The site on this target, a LuxR family transcriptional regulator from an unclassified Streptomyces, posed a mixed chemical problem. Hydrophobic proline and leucine side chains lay among acids, bases and polar backbone groups, so an antibody Fv had to cover greasy surface without leaving buried polar groups unpaired. Everything said here about binding was inferred from predicted structures, and nothing was measured.

Target sequence: MCEAATEGRLRAPGDPDGIPLLTGRERQTLFLVGTGAGNRLIARRLGISERTVRAHLSNAVRKIGVRSRAEAAVFAFAYLDLVDIPAAAEPR

Starting Fv: VH: QVQLVQSGAEVKKPGASVKVSCKAFGYTFTSHDIHWVRQAPGQGLEWVGWILIDYGITKYAQKFQGRVTMTRDTSISTAYMELSRLRSDDTAVYYCARLDQVDDGVTFGVWGQGTMVTVSS VL: DIQMTQSPSSVSASVGDRVTIACRASQDINTDLNWYQQRPGKAPQLLIYAASKLQSGVPSRFSGSGSGTDFTLTINSLQPEDFATYYCQQVGKFPITFGGGTKLEIK

Predicted starting complex, target first:
């Protein structure tokens, strides 16, 4: 959880420059984490296993430079407009 | 079909600036980011930076910080890269590429044809 | 920054040969690795993404493998149109970086 304040404001953890490196599934997973969803709900919504959800989240946190699910949720909420961009279909 | 079309070749003197354009066709321009990559003659590929088209937010490779500016005009679906204070080692082909975020990958799936920029005294 | 080391830097081969190109990342990038083909005078074209997934329209003689730090592009049954330079690219961390390229010459 971000608690560092330079002018009395909280700052979100992580690096938003990592968002373009998220795969479509990693971005979808991160968005849902930001809504407070648990892994079971995310797995159901995306049609994948909970193990796969954990893998997506693990990769996403590395790319955005956070260290925990809690930081990932704060990140996703703080940068919602960037994270909530629909993924393109797989390349043909 | 989806394509990116770049402006024509440029010949510049050291100290000048160049502005390369990249016009997008066949997709919603604001839905994808544009990256710029250059390639000096006989050399490999070097990432220059990117622009988030929807927001105009940019990130540049450290070696170009302070000399490169990336912009876009969403009304004509065109991205721009301007490089200032040119020197001879900026001679290269400059490519724009569309970033694609697909379910299990991130790619440069669409490339412009390249713009040769020659810097000579 | 993540350094991408590509080998060999060049290779000569005959039509019908099997060619293997290696790419090593200086840090773990999971499967965030792409392969591009660049023919002379042309822009790069995507061949393989996510280390092993074939881009639509790319011939099945191309394949990719690897994860973590060590990756391989394989061309089975080399064709004349495969004369080109091949680049790996990591997309696991900014800045995006490319391998130095492998020039494939057809004898």
């Amino acid at each position: 959880m971000c608690e560092a304040a330079t002018e009395g404001r909280l700052r979100a953890p992580g690096d938003p420059d990592g968002i373009p490196l998220l795969t479509g599934r990693e971005r979808q997973t991160l968005f849902l984490v930001g809504t407070g969803a648990g892994n079971r709900l995310i797995a159901r919504r995306l049609g994948i296993s909970e193990r796969t959800v954990r893998a997506h989240l693990s990769n996403a946190v590395r790319k955005i430079g956070v260290r925990s699910r809690a930081e990932a949720a704060v990140f996703a909420f703080a940068y919602l407009d960037l994270v909530d961009i629909p993924a393109a279909a797989e390349p043909r | 079909q989806v394509q990116l079309v770049q402006s024509g070749a440029e010949v510049k003197k050291p100290g000048a600036s160049v502005k390369v354009s990249c016009k997008a066709f066949g997709y919603t321009f604001t839905s994808h980011d544009i990256h710029w990559v250059r390639q000096a003659p006989g050399q490999g590929l070097e990432w220059v930076g990117w622009i988030l088209i929807d927001y105009g937010i940019t990130k540049y490779a450290q070696k170009f910080q302070g000399r490169v500016t990336m912009t876009r005009d969403t009304s004509i679906s065109t991205a721009y890269m301007e490089l200032s204070r040119l020197r001879s080692d900026d001679t290269a082909v400059y490519y724009c590429a569309r970033l694609d975020q697909v379910d299990d990958g991130v790619t440069f799936g669409v490339w412009g044809q390249g713009t040769m920029v020659t810097v000579s005294s | 920054d993540i350094q991408m080391t590509q080998s060999p830097s060049s290779v000569s081969a005959s039509v019908g040969d099997r060619v293997t190109i290696a790419c090593r990342a200086s840090q773990d990038i999971n499967t965030d690795l792409n392969w591009y083909q660049q023919r002379p005078g042309k822009a790069p074209q995507l061949l393989i993404y996510a280390a092993s997934k074939l881009q639509s329209g790319v011939p099945s003689r191309f394949s990719g493998s690897g994860s973590g730090t060590d990756f391989t592009l394989t061309i089975n049954s080399l064709q004349p149109e495969d004369f080109a330079t091949y680049y790996c690219q990591q997309v696991g961390k900014f800045p995006i970086t490319f391998g130095g390229g492998t020039k494939l010459e057809i004898k």

Numbering runs sequentially along each chain rather than by an antibody convention. In the starting model, the heavy-chain CDR-H3 loop lay along target Ile19 to Arg25, CDR-H2 reached target Asp17, Pro20 and Leu82, and the light chain met target Asp17, Leu21, Asn59 and Lys63. Each mutant was made from, and compared with, the baseline, meaning the best design so far.

## Mutant 1: heavy-chain 104

Mutating heavy-chain aspartate 104 to glycine sent computed binding sharply down. This CDR-H3 aspartate had only grazed target Thr23, and the mutant could not be placed reliably on the target. So slight a contact did not explain the loss, though glycine may have loosened the loop.

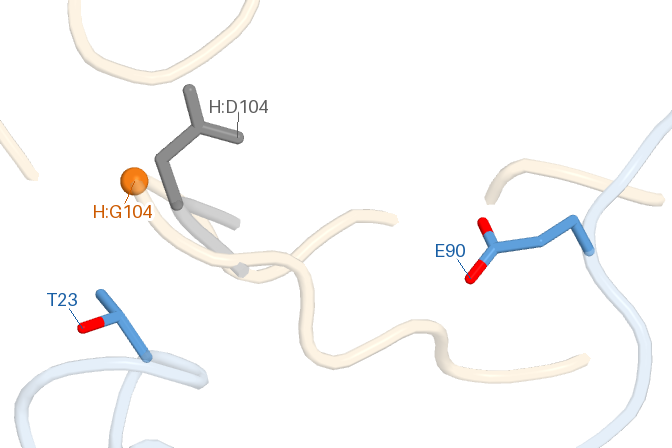
Heavy-chain aspartate 104 to glycine near target Thr23 and Glu90, with the old side chain gray, the new orange and the target's residues blue. The close-ups each come from a single predicted structure, whose polar contacts are dashed; only those that persist from model to model count as bonds in the text.

## Mutant 2: heavy-chain 106

Heavy-chain valine 106 to threonine left computed binding about level. Valine had rested against target Leu21 and Thr23. The similarly shaped threonine kept the Leu21 contact and hydrogen-bonded to the target backbone from Leu21 to Thr23, perhaps only repaying the cost of taking its hydroxyl out of water. The baseline stood.

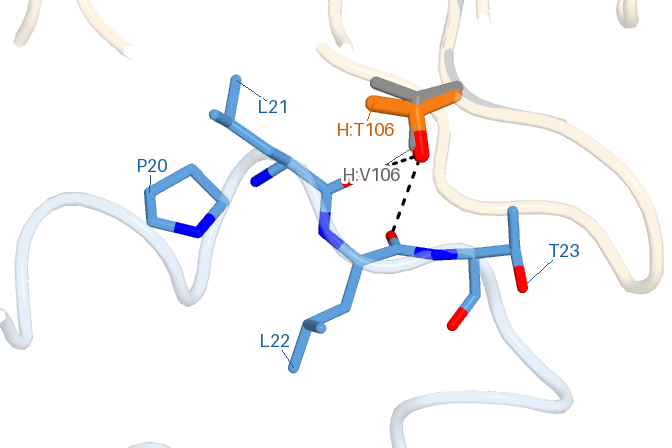
Heavy-chain valine 106 to threonine beside target Pro20 to Thr23.

## Mutant 3: light-chain 94

With light-chain phenylalanine 94 to glutamate, the Fv was predicted to bind worse. Both side chains reached from CDR-L3 to target Asp17 and Leu21, but glutamate brought a negative charge close to that aspartate, making repulsion the likely cost.

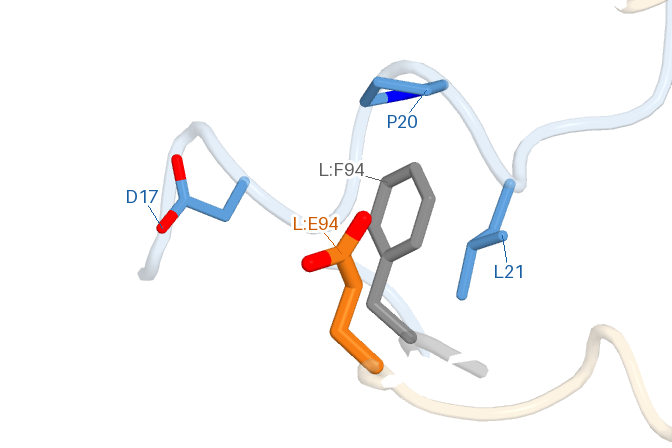
Light-chain phenylalanine 94 to glutamate with target Asp17, Pro20 and Leu21.

## Mutant 4: light-chain 56

Light-chain serine 56 to glycine was expected to leave affinity much the same. Neither residue made a lasting target contact from this CDR-L2 position, and serine was retained.

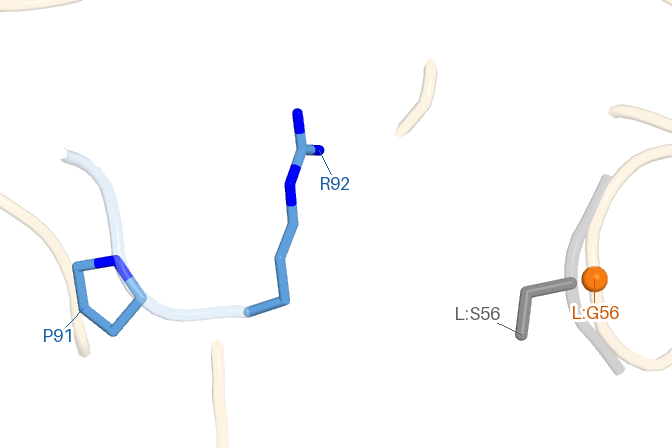
Light-chain serine 56 to glycine with target Pro91 and Arg92.

## Mutant 5: heavy-chain 106, light-chain 30

Heavy-chain valine 106 to phenylalanine, together with light-chain asparagine 30 to serine, was expected to reduce affinity greatly. The valine had touched target Leu21 and Thr23, and the asparagine had hydrogen-bonded to target Asn59. No dependable complex emerged. The ring may have crowded CDR-H3, or serine may have fallen short of its partner, but the effects could not be separated.

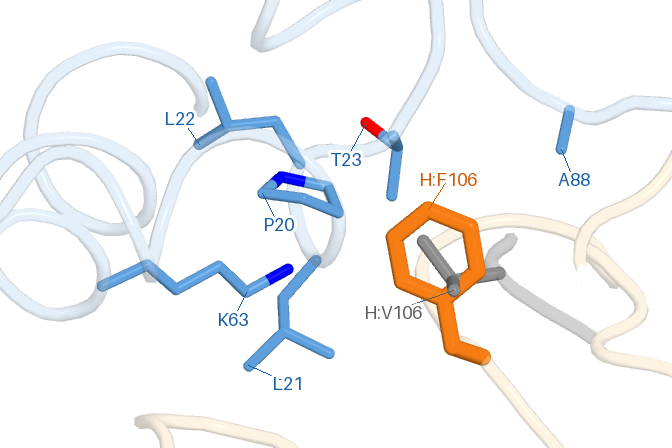
Heavy-chain valine 106 to phenylalanine with target Leu21, Thr23 and Lys63.

## Mutant 6: heavy-chain 50

After heavy-chain tryptophan 50 to lysine, the Fv was predicted to bind about as well. The CDR-H2 tryptophan had lain against target Asp17 and Pro20, whereas lysine only brushed Pro20. The ring thus seemed replaceable, although it stayed in the baseline.

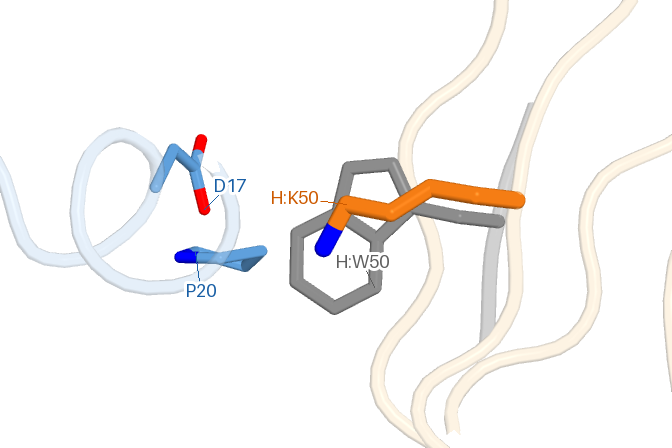
Heavy-chain tryptophan 50 to lysine near target Asp17 and Pro20.

## Mutant 7: heavy-chain 55, light-chain 91

Pairing heavy-chain tyrosine 55 to isoleucine with light-chain valine 91 to threonine hardly moved computed binding. Isoleucine made less contact with target Leu82 than tyrosine had. Threonine, like valine, skimmed target Leu21, and it also grazed target Lys63. Neither mutation was kept.

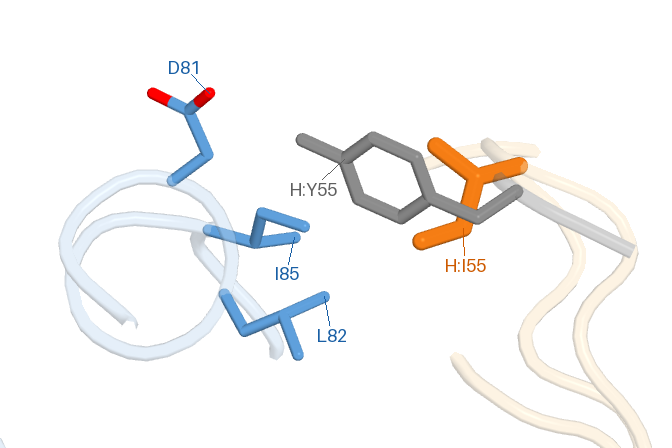
Heavy-chain tyrosine 55 to isoleucine with target Asp81, Leu82 and Ile85.

## Mutant 8: heavy-chain 103, light-chain 32

An Fv carrying heavy-chain aspartate 103 to asparagine and light-chain aspartate 32 to leucine was predicted to bind far worse. Heavy-chain Asp103 had used its backbone to hydrogen-bond with target Thr23 and Arg25, while light-chain Asp32 had formed a salt bridge with target Lys63. The mutant's placement was too uncertain to read contacts from. Because asparagine offers the same backbone groups, losing the salt bridge was the likelier cause, though this was not isolated.

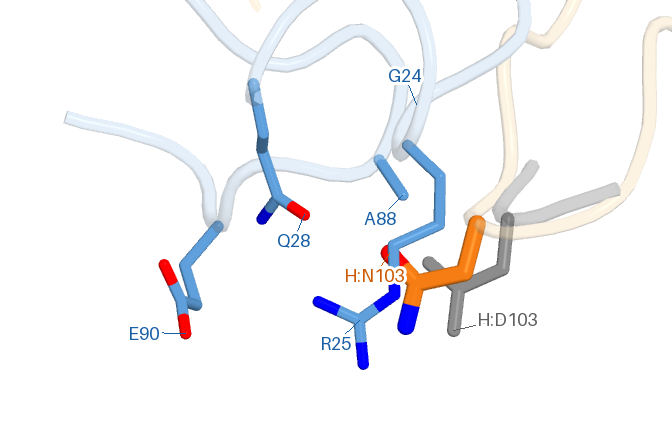
Heavy-chain aspartate 103 to asparagine near target Gly24, Arg25 and Glu90.

## Mutant 9: heavy-chain 55

Heavy-chain tyrosine 55 to leucine made little difference to predicted affinity. As with isoleucine, the contact with target Leu82 became marginal, suggesting that close packing there contributed little. Tyrosine remained.

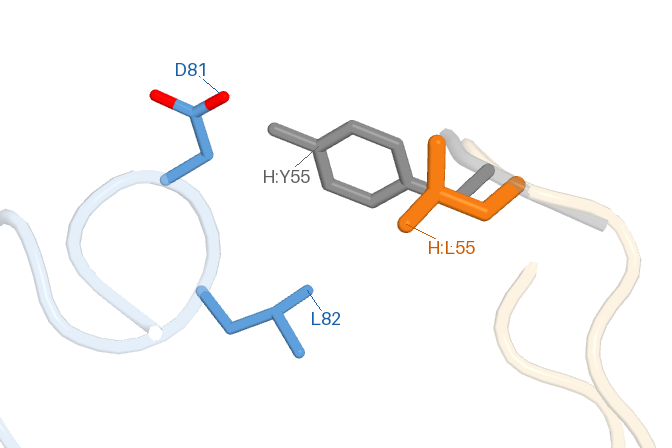
Heavy-chain tyrosine 55 to leucine beside target Asp81 and Leu82.

## Mutant 10: heavy-chain 59, light-chain 32

With heavy-chain lysine 59 to histidine and light-chain aspartate 32 to tyrosine, computed binding went down. Histidine replaced the salt bridge to target Asp17 with a hydrogen bond. Tyrosine gave up the salt bridge to target Lys63, leaning on that residue instead and hydrogen-bonding to target Glu26 and Asn59. Neutral contacts apparently did not make up for the charge pairs, even with an acid removed from beside target Glu26, but each mutation's share was unknown.

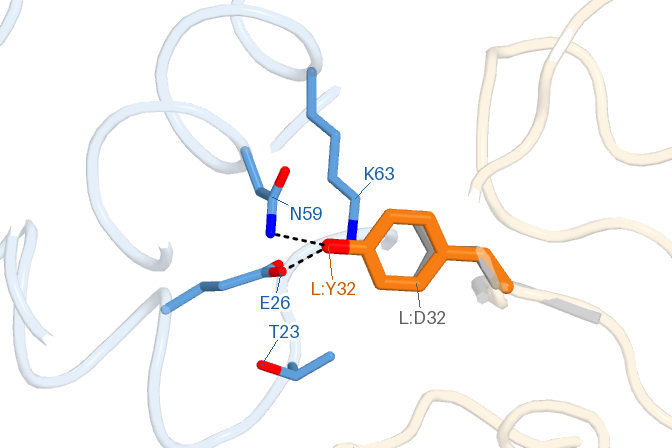
Light-chain aspartate 32 to tyrosine among target Glu26, Asn59 and Lys63.

## Mutant 11: heavy-chain 102 and 103

Heavy-chain valine 102 to leucine and aspartate 103 to glycine were together expected to have little effect on affinity. Packing against target Glu90 and Arg25 disappeared, as did the bond to target Thr23 and a like-charge pairing with Glu90. The backbone-to-backbone hydrogen bonds with target Gly24 and Arg25 survived, suggesting that this stretch gripped mainly through its main chain. The baseline was unchanged.

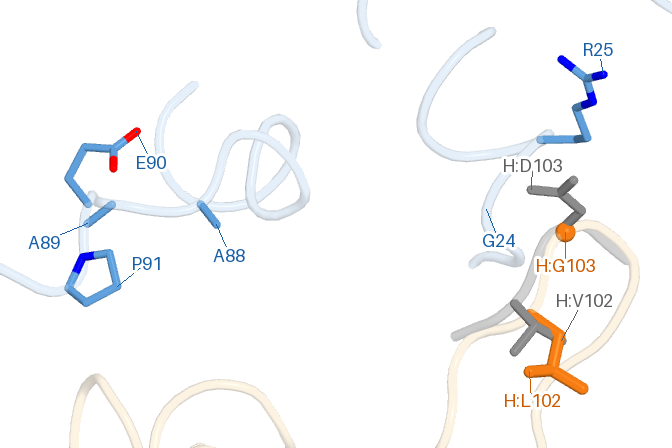
Heavy-chain valine 102 to leucine and aspartate 103 to glycine with target Gly24, Arg25 and Glu90.

## Mutant 12: heavy-chain 103, light-chain 56

When heavy-chain aspartate 103 to isoleucine was combined with light-chain serine 56 to glutamate, computed binding held steady. Isoleucine preserved the backbone bond and packing with target Arg25, again suggesting that an acid was unnecessary there. The glutamate, like serine, found no steady partner. Neither was carried forward.

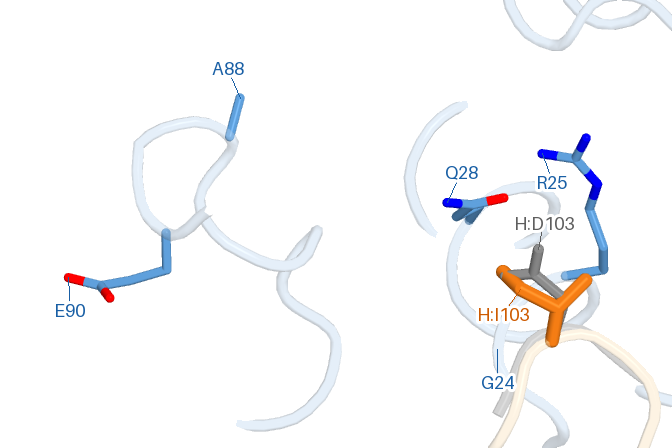
Heavy-chain aspartate 103 to isoleucine near target Gly24, Arg25 and Glu90.

## Mutant 13: light-chain 94

Light-chain phenylalanine 94 to alanine was expected to enhance affinity, and this mutant became the baseline. Alanine still touched target Asp17 but lost target Leu21, while heavy-chain Tyr55 gained a hydrogen bond to the backbone of target Asp81. A small neutral residue may have let the Fv settle more comfortably, with neither the ring's bulk nor glutamate's charge.

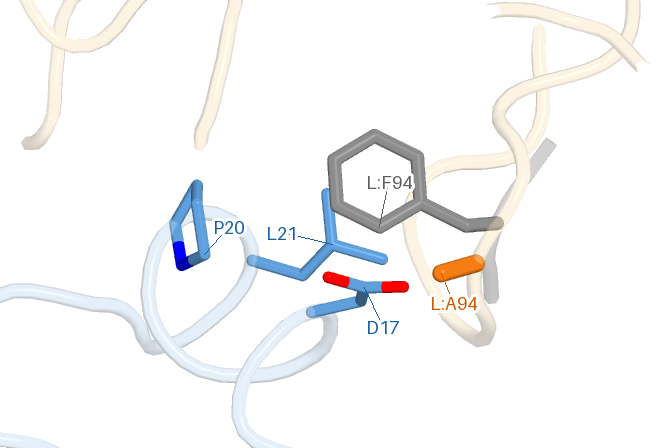
Light-chain phenylalanine 94 to alanine with target Asp17, Pro20 and Leu21.

## Mutant 14: heavy-chain 105

Heavy-chain glycine 105 to aspartate gave an Fv predicted to bind much worse. Glycine had lightly touched target Thr23, and the mutant had no trustworthy bound arrangement. The loop may have needed backbone angles that favor glycine, or lacked room for a charged side chain.

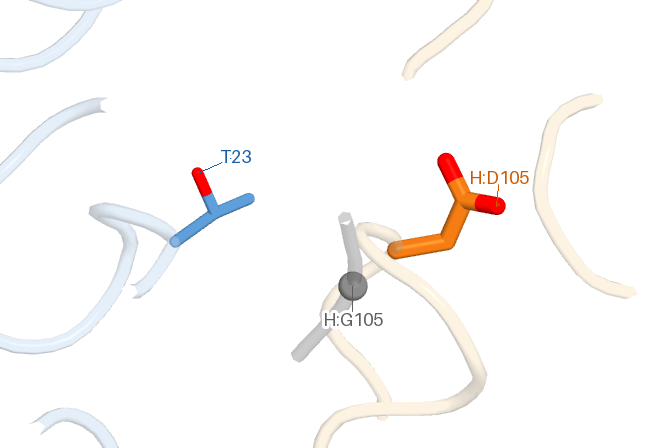
Heavy-chain glycine 105 to aspartate beside target Thr23.

## Mutant 15: heavy-chain 99

On mutation of heavy-chain leucine 99 to serine, computed binding went up, and serine joined the baseline. Leucine had sat against target Pro20, whereas serine made no lasting target contact. Heavy-chain Trp50 now reached target Leu21 and heavy-chain Leu52 reached target Pro20, while heavy-chain Val106 left target Thr23 and light-chain Ala94 left target Asp17. The benefit was probably indirect, with less bulk at the base of CDR-H3 allowing the interface to repack.

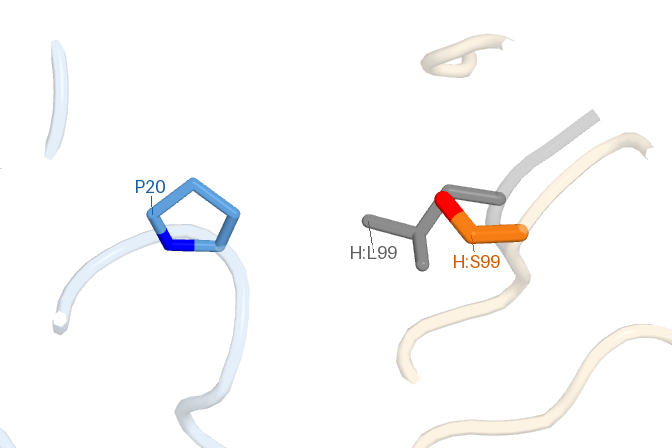
Heavy-chain leucine 99 to serine near target Pro20.

## Mutant 16: heavy-chain 101

Heavy-chain glutamine 101 to histidine was expected to reduce affinity. Glutamine had hydrogen-bonded to target Arg27 and to the backbone of target Ile19, Pro20 and Leu22. Histidine kept the bonds to Leu22 and Arg27 but lost the others, and CDR-H2 contacts shifted toward target Asp81 and Leu82. A rigid ring presumably could not match the reach and geometry of the flexible amide side chain.

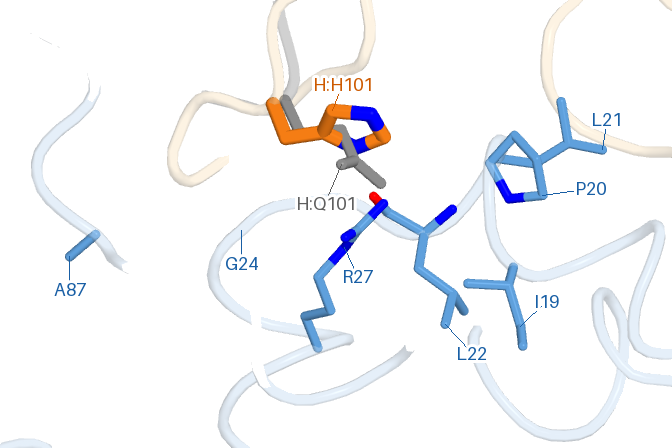
Heavy-chain glutamine 101 to histidine among target Ile19, Pro20, Leu22 and Arg27.

## Mutant 17: heavy-chain 33 and 54

With heavy-chain aspartate 33 to tyrosine and aspartate 54 to lysine, the Fv was predicted to bind better, and both entered the baseline. In CDR-H1, tyrosine lay against target Pro20, which aspartate had only skimmed. In CDR-H2, lysine brushed target Pro86, where aspartate had made no steady contact. Aromatic rings pair well with proline, and shedding negative charge may have suited the site's acidic residues, but neither mutation was tested alone.

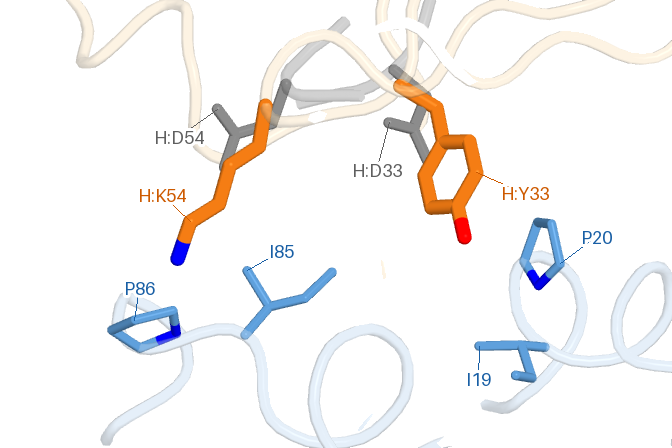
Heavy-chain aspartate 33 to tyrosine and aspartate 54 to lysine with target Pro20 and Pro86.

## Mutant 18: light-chain 96

Light-chain isoleucine 96 to valine left predicted affinity essentially unchanged and was not kept. In this baseline isoleucine made only glancing contact with target Leu21, and the shorter valine did the same.

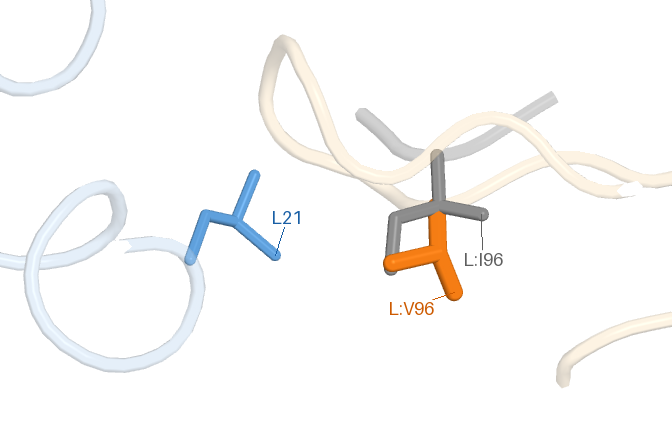
Light-chain isoleucine 96 to valine near target Leu21.

## What the predictions favored

The best design was mutant 17, which carried light-chain Ala94 and heavy-chain Tyr33, Lys54 and Ser99. It was predicted to bind far better than the start, with a confidently modelled interface.

Final Fv: VH: QVQLVQSGAEVKKPGASVKVSCKAFGYTFTSHYIHWVRQAPGQGLEWVGWILIKYGITKYAQKFQGRVTMTRDTSISTAYMELSRLRSDDTAVYYCARSDQVDDGVTFGVWGQGTMVTVSS VL: DIQMTQSPSSVSASVGDRVTIACRASQDINTDLNWYQQRPGKAPQLLIYAASKLQSGVPSRFSGSGSGTDFTLTINSLQPEDFATYYCQQVGKAPITFGGGTKLEIK

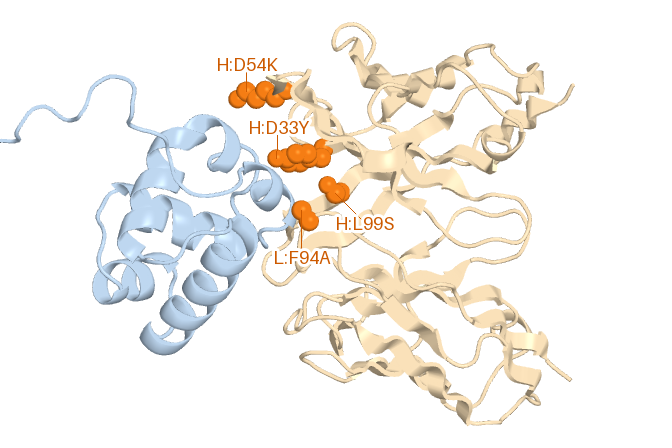
The whole final complex, with the target pale blue, the Fv pale orange and side chains that differ from the start as orange spheres.

The predictions favored a CDR-H3 that hydrogen-bonded along the target backbone from Ile19 to Arg25. Glutamine suited heavy-chain 101 better than histidine, while heavy-chain 102 and 103 bonded through their main chain and accepted other side chains. Heavy-chain Asp104 and Gly105 were best left alone despite their sparse contacts.

Around target Pro20 and Leu21, the models preferred compact residues: valine or threonine at heavy-chain 106, serine at heavy-chain 99 and alanine at light-chain 94. Aromatic cover for the proline came from heavy-chain Tyr33, favored in company with heavy-chain Lys54, and from the more replaceable heavy-chain Trp50.

At the charged flanks, the favored design paired heavy-chain Lys59 with target Asp17 and light-chain Asp32 with target Arg62 and Lys63, while light-chain Asn30 hydrogen-bonded to target Asn59. The predictions argued against an acid beside target Asp17 and, on the weaker evidence of paired mutations, against giving up those salt bridges or placing a large ring at heavy-chain 106.